The target is serine acetyltransferase from a Chloroflexota bacterium.

Target sequence: MLLFGLEISPSIPIGPGLYIAHPYGTVIMAARVGANASFIHAITVGMRGEWAFPVIGDGVFVGAGARILGDISVGHGCSVGANAVVLTDVPAGMTAVGVPAAVREPRSARPALAVRR

Starting binder: GLTMSYEEDEDDEDGRSYRISVELGNVSVDVDPDGIRINVSKEEVEASEILAALRHAERALLAVRAARQ

Structure prediction before any mutation:
Amino acid sequence: MLLFGLEISPSIPIGPGLYIAHPYGTVIMAARVGANASFIHAITVGMRGEWAFPVIGDGVFVGAGARILGDISVGHGCSVGANAVVLTDVPAGMTAVGVPAAVREPRSARPALAVRR
Amino acid sequence: GLTMSYEEDEDDEDGRSYRISVELGNVSVDVDPDGIRINVSKEEVEASEILAALRHAERALLAVRAARQ
Repeated sequence: MLLFGLEISPSIPIGPGLYIAHPYGTVIMAARVGANASFIHAITVGMRGEWAFPVIGDGVFVGAGARILGDISVGHGCSVGANAVVLTDVPAGMTAVGVPAAVREPRSARPALAVRR
Repeated sequence: GLTMSYEEDEDDEDGRSYRISVELGNVSVDVDPDGIRINVSKEEVEASEILAALRHAERALLAVRAARQ
């Protein structure tokens, strides 16, 4: 296995506290990854047809098998559901689920990082 | 400077639990069977610094596995 089966573009700025569960099959080609992000296995952060890459905010959780693609931002404190395909911005504190992902209020989120809509 | 440690929980019933810790420059990585935890002593670092620490962790794991066959 090459480097735990994990691919990360070498020039990405990455904040402290990144956790990558079961790294096999994960590809991270982001413009930036914030602090305390959590990526579960087999996720893709990458471009979508153009040379432009997602920005991942602080405290973002990305469920297994999710795809986050293109010139988009996933705001601070967001959750991305397993197998979601995120093609649009996700405002801070929100949840993205489905294919293509729809942005929703978190079902049980504590509003400490939540922003009023 | 590089600091490395390897720890294995031999008291585990299956003998499969391990922890590899690597400290290299501004980066600290911890690897166990569940995943990779990455910390940095700065606000952020380039992923290449993290990958350098991870290469040391991977070599250590492979060396231990080869010795245990």

All structures and binding effects described here come from computation, not from experiment.

Q: What does I36T, in the binder's fourth strand, do?

A: Predicted binding is sharply reduced. I36 rests against the target's F4 and P23 and makes a backbone hydrogen bond with its I20. The smaller, polar threonine still meets F4 and P23, but the strand pairing slips: T36 bonds to target H22 in place of binder D34, and binder I38 moves from target G17 and L18 to I20. Isoleucine may help hold the strand in register.

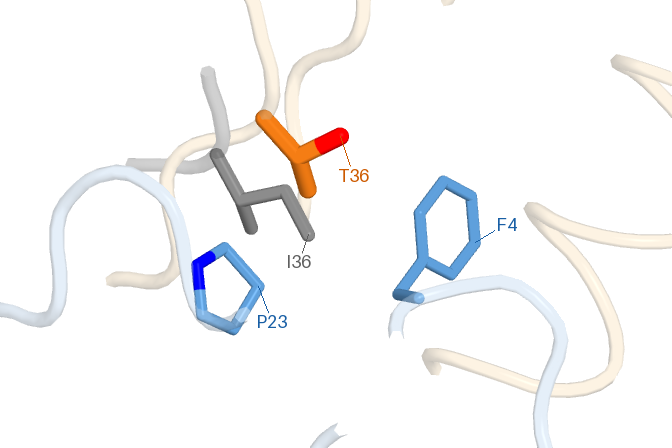
I36T near target F4 and P23, with the old binder laid onto the new pose; the old side chain is gray, the new one orange and target residues blue. Only one of the repeated predictions is pictured each time, with dashes for its possible hydrogen bonds; the text counts only contacts that most of the models share.

Q: How does R37F, one step along the strand, fare?

A: It scores far below the starting design. Arginine lies against target Y19. Phenylalanine could in principle stack there, but the variant has no reliably modelled binding position, so the cause is uncertain.

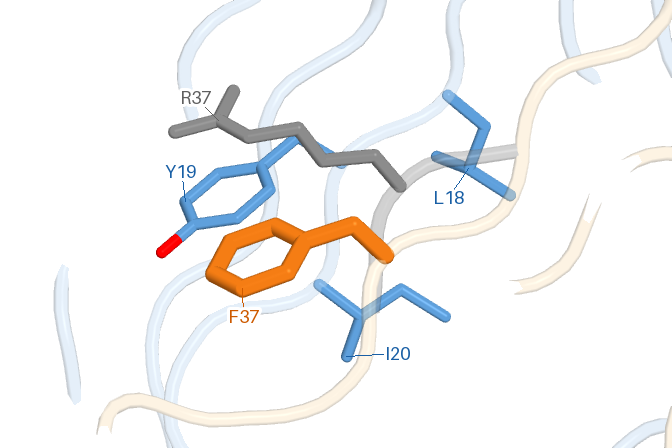
R37F laid onto the earlier pose, beside target L18, Y19 and I20.

Q: What about L51M, in the binder's helix?

A: The calculation strongly disfavors it. Leucine sits among the target's nonpolar L3, I8 and P10. Its branched shape may suit this patch better than flexible methionine, though the new complex is too uncertain to show that.

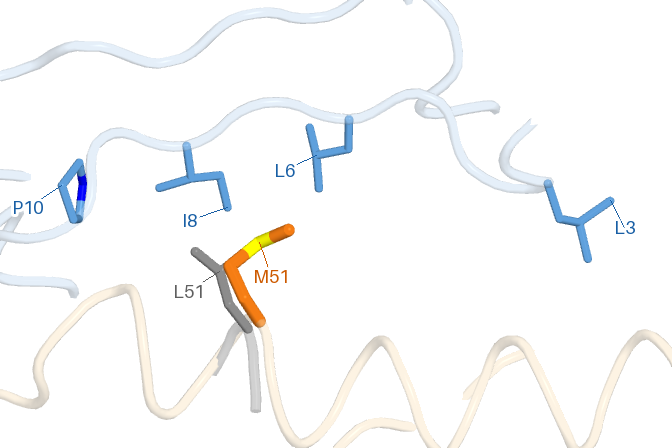
L51M with target L3, L6, I8 and P10.

Q: What happens with E58I, farther along the helix?

A: Predicted affinity decreases steeply. Glutamate touches target L3 and F4 and hydrogen-bonds to the F4 backbone. An isoleucine side chain cannot make that bond, a possible explanation, although the variant cannot be placed with confidence.

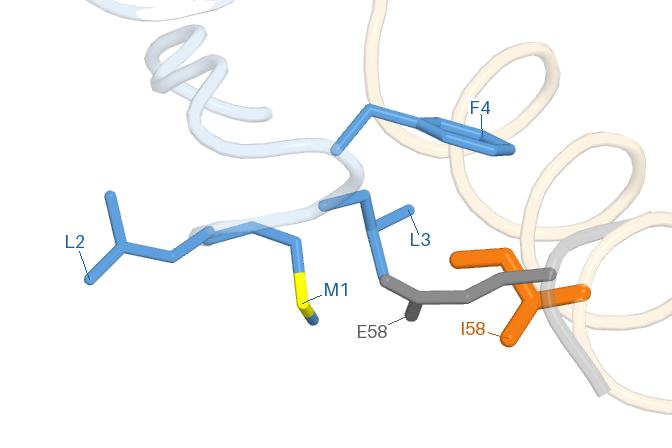
E58I beside target M1, L2, L3 and F4.

Q: How does the helix substitution L54M compare?

A: It is predicted to be very harmful. Leucine leans on the ring of target F4, while the methionine variant yields no dependable arrangement. Both residues are hydrophobic, which suggests that shape matters here.

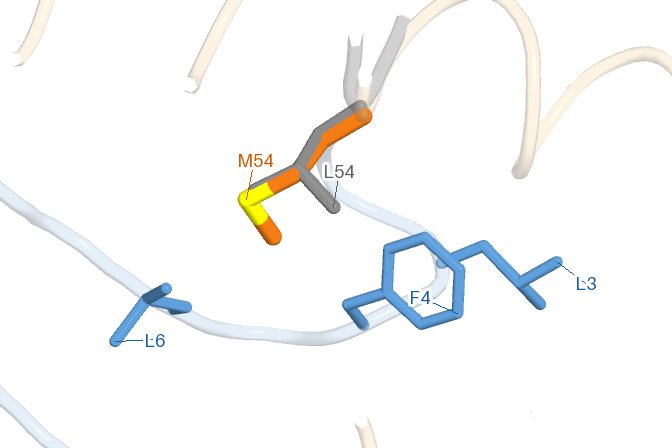
L54M near target L3, F4 and L6.

Q: What if A47S and L51F are made together in the helix?

A: The pair scores far below the start. A47 nestles against target P10 and I14, with backbone bonds to P10 and I12, whereas serine only grazes that loop. F51 keeps target L3 but loses I8 and P10. Binder E46 gains a hydrogen bond to target S11, but binder S48 lets go of P10 and E58 loses its bond to F4. The helix appears to be unseated, and either substitution could be responsible.

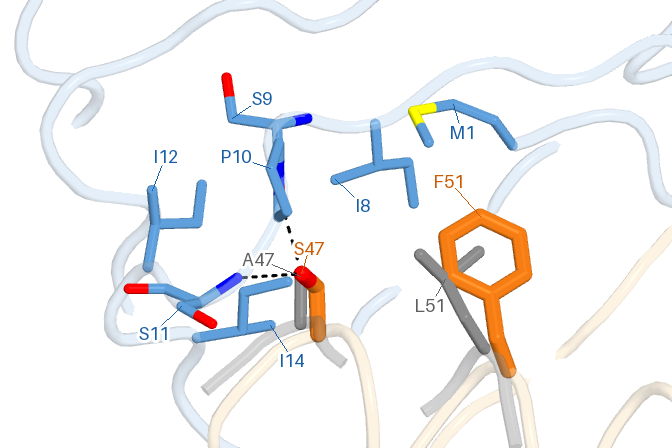
A47S and L51F with target residues including I8, P10, I12 and I14.

Q: And I36S with I38Y, both in the fourth strand?

A: Predicted binding is greatly reduced. Binder I36 covers target F4 and P23, I38 covers target L18, and both pair with the target's backbone. Serine removes nonpolar bulk and tyrosine adds a large ring, but no trustworthy complex emerges and this trial cannot separate their effects.

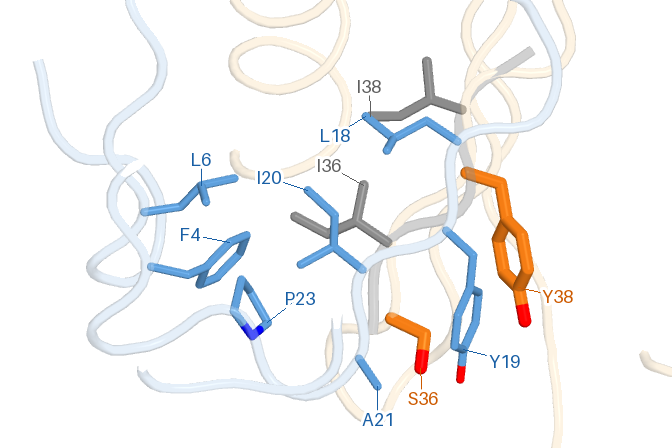
I36S and I38Y among target residues including F4, L18, I20 and P23.

Q: What does E44D do in the loop before the helix?

A: It is heavily disfavored. Glutamate lies against target P13 and forms a salt bridge with target R32. Aspartate keeps the charge but is one carbon shorter, so reach may matter, although the variant's placement is unresolved.

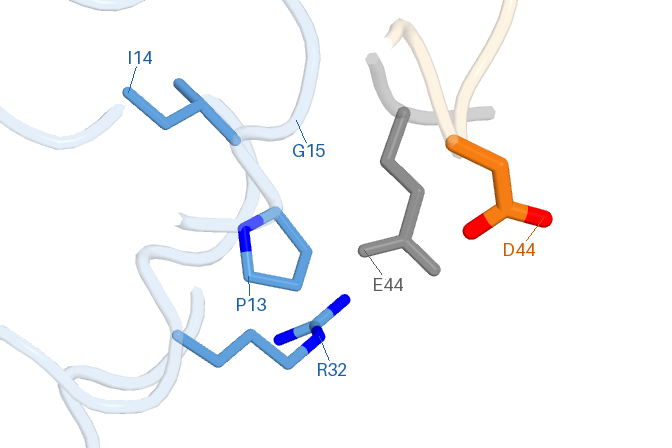
E44D laid onto the earlier pose, with target P13, I14, G15 and R32.

Q: How does V31A, in the third strand, turn out?

A: Predicted affinity decreases a great deal. Valine presses against target F4, which alanine hardly reaches. Binder A57 picks up a contact with the ring, apparently too little to replace the lost hydrophobic cover.

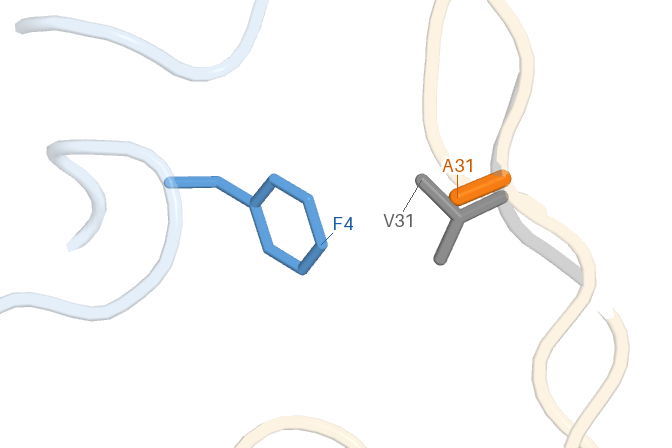
V31A next to target F4.

Q: What is the effect of D34E, in the loop before the fourth strand?

A: Predicted binding is essentially unchanged, and the substitution is not kept. Glutamate preserves the backbone pairing with target H22 and adds another hydrogen bond to that residue, without evident benefit.

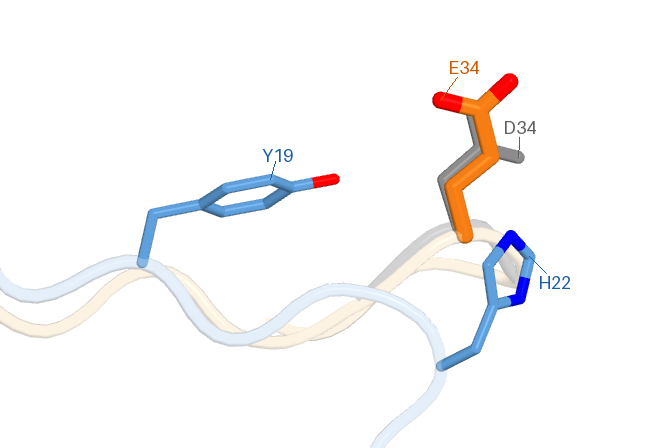
D34E with target Y19 and H22.

Q: Back at loop position 44, what does E44I do?

A: It scores far below the start. The salt bridge to target R32 disappears, and isoleucine only brushes target P13 and I14. Nearby, binder V45 and A47 lose their backbone bonds to target I14 and I12, respectively. Together with E44D, this suggests that the position needs both glutamate's charge and its length.

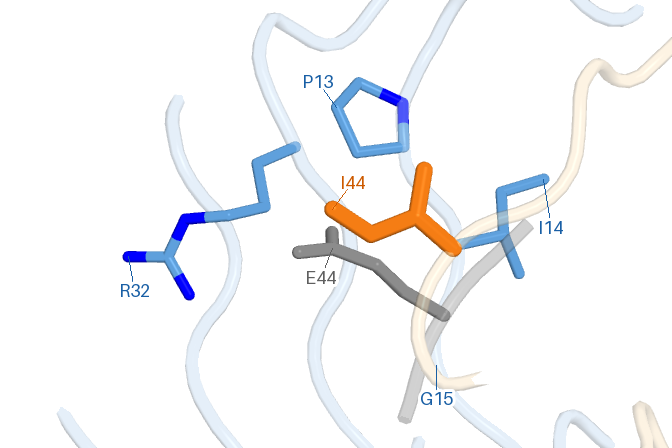
E44I near target P13, I14, G15 and R32.

Q: What follows from R16D, a charge reversal in a binder loop?

A: It is predicted to be harmless but brings no gain, so the start remains the best design so far. Neither residue makes lasting contact with the target, which probably explains the indifference.

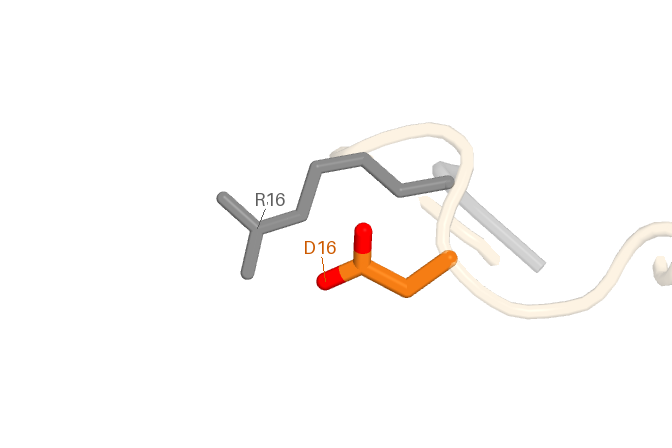
R16D, with no target residue close enough to draw.

Q: What about D34F in the loop plus R37Y in the fourth strand?

A: The calculation strongly disfavors the combination. F34 retains the backbone bond to target H22, and Y37 lies against target Y19 as arginine does, so the contacts do not explain the drop. R37F casts suspicion on a ring at position 37, but D34F may also contribute.

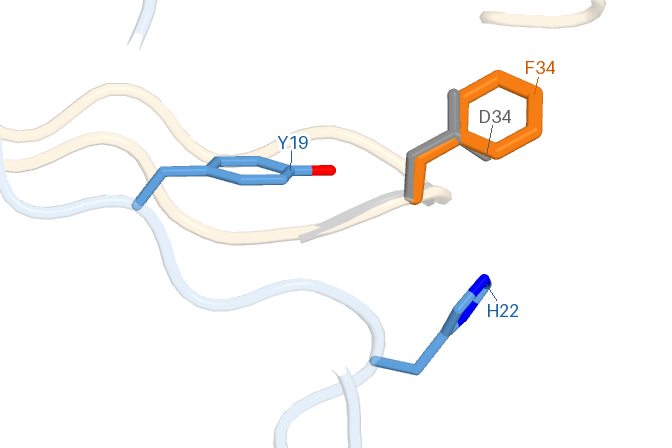
D34F beside target Y19 and H22.

Q: How do E46L, just before the helix, and L62E, within it, fare together?

A: Predicted binding is improved, and both are carried forward in the new best design so far. E46 only skims target P10, S11 and I12, whereas leucine settles against S11. Position 62 has no persistent target contact either way, and glutamate may suit it if it faces water. The closer fit at 46 is a plausible cause, but neither substitution is tested alone.

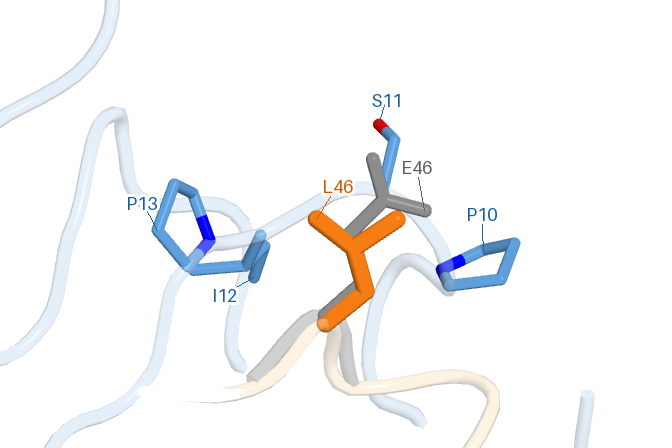
E46L with target P10, S11, I12 and P13.

Q: What does V40H do in the loop after the fourth strand?

A: Predicted affinity increases, and H40 joins L46 and E62 in the best design so far. Valine contacts only target P16. Histidine lies along G15 and P16 and hydrogen-bonds to the target backbone at I14 and G15, while binder E44 gains contact with target P13. The ring seems to suit this loop by offering both a flat surface and nitrogens that can bond to exposed backbone.

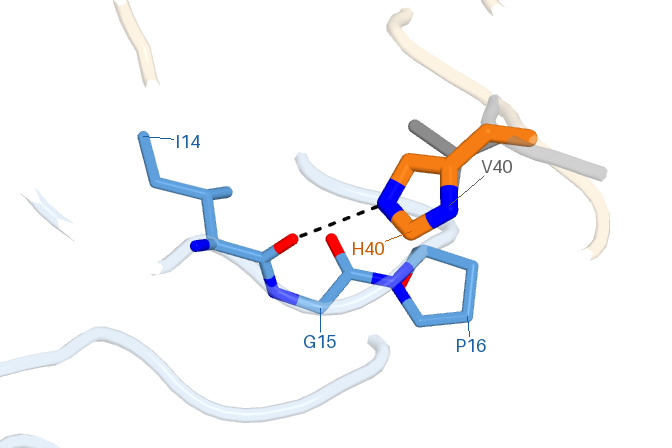
V40H beside target I14, G15 and P16.

Q: What happens with I38N in the strand and E58N in the helix?

A: The variant scores far below the best design so far. In that design, I38 touches target L18, and E58 touches target L2 and F4. Short, polar asparagine probably covers such nonpolar partners poorly, but the new binding arrangement is unclear and neither substitution can be singled out.

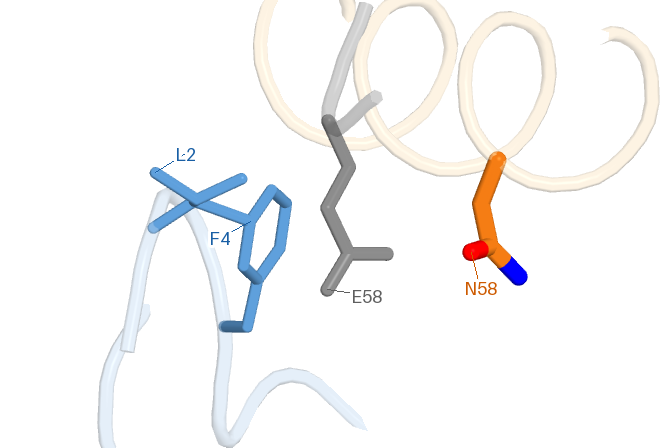
E58N laid onto the earlier pose, near target L2 and F4.

Q: How does I38V, at the same strand position, compare?

A: It scores about level, and isoleucine stays. Valine keeps the backbone bonds to target G17 and L18 and still rests on L18. A slightly smaller branched, hydrophobic residue appears to be enough.

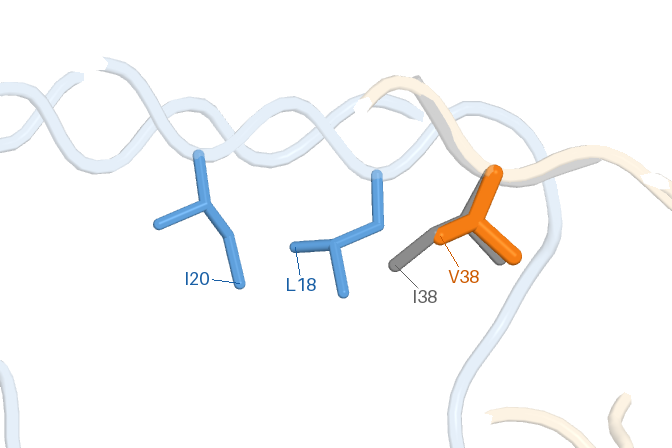
I38V with target L18 and I20.

Q: What does the loop substitution D34G do?

A: The calculation is indifferent, and aspartate is retained. Glycine makes the same backbone bond with target H22, suggesting that this contact needs no side chain.

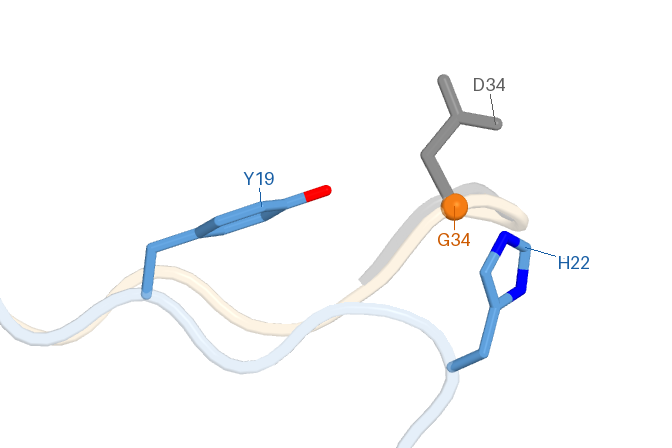
D34G near target Y19 and H22.

Q: And E43D, in the loop leading to the helix?

A: Predicted binding is about the same, so the substitution is not adopted. Both acids sit at the fringe of target I14, G15 and P16, where length seems to matter little.

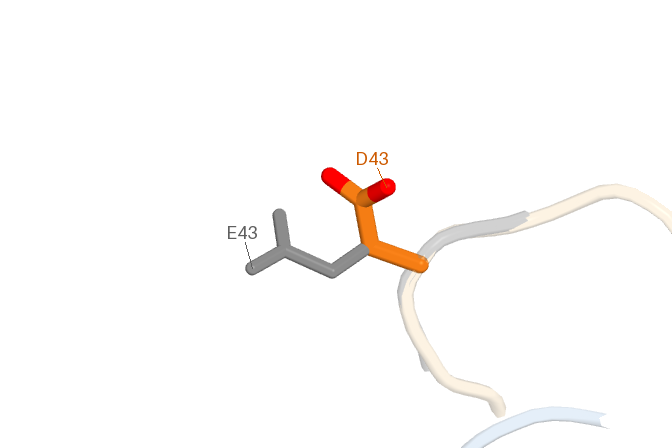
E43D, with no target residue near enough to be shown.

The best design overall carries V40H, E46L and L62E. It has better predicted binding than the start and a confidently modelled interface.

Final binder: GLTMSYEEDEDDEDGRSYRISVELGNVSVDVDPDGIRINHSKEEVLASEILAALRHAERALEAVRAARQ

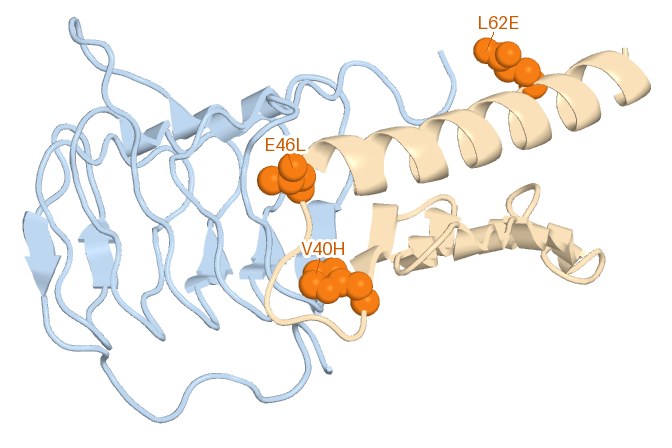
The whole final complex, with the target pale blue, the binder pale orange and the side chains that differ from the start as orange spheres.

The predictions favor a binder that pairs with this target's backbone and covers the nonpolar residues alongside. Binder positions 34, 36 and 38 bond to target H22, I20, L18 and G17. Isoleucine is preferred to threonine at 36, isoleucine or valine serves at 38, and aspartate, glutamate or glycine fits at 34. Arginine is favored at 37, against target Y19, and both variants with an aromatic ring there fare badly.

Along the target's loop from P10 to P16, the calculation favors histidine at binder position 40 for bonding to the backbone, and glutamate at 44 for reaching target R32. Binder V45, A47 and S48 add backbone bonds of their own. Leucine at 46 is favored in combination with glutamate at 62.

Around the target's L3, F4 and P10, the predictions prefer branched hydrophobic residues at binder positions 31, 51 and 54, along with glutamate at 58. They argue against shrinking V31, exchanging L51 or L54 for methionine, shortening E44, or replacing E44 or E58 with isoleucine. At these positions, even a chemically modest substitution can carry a large predicted cost.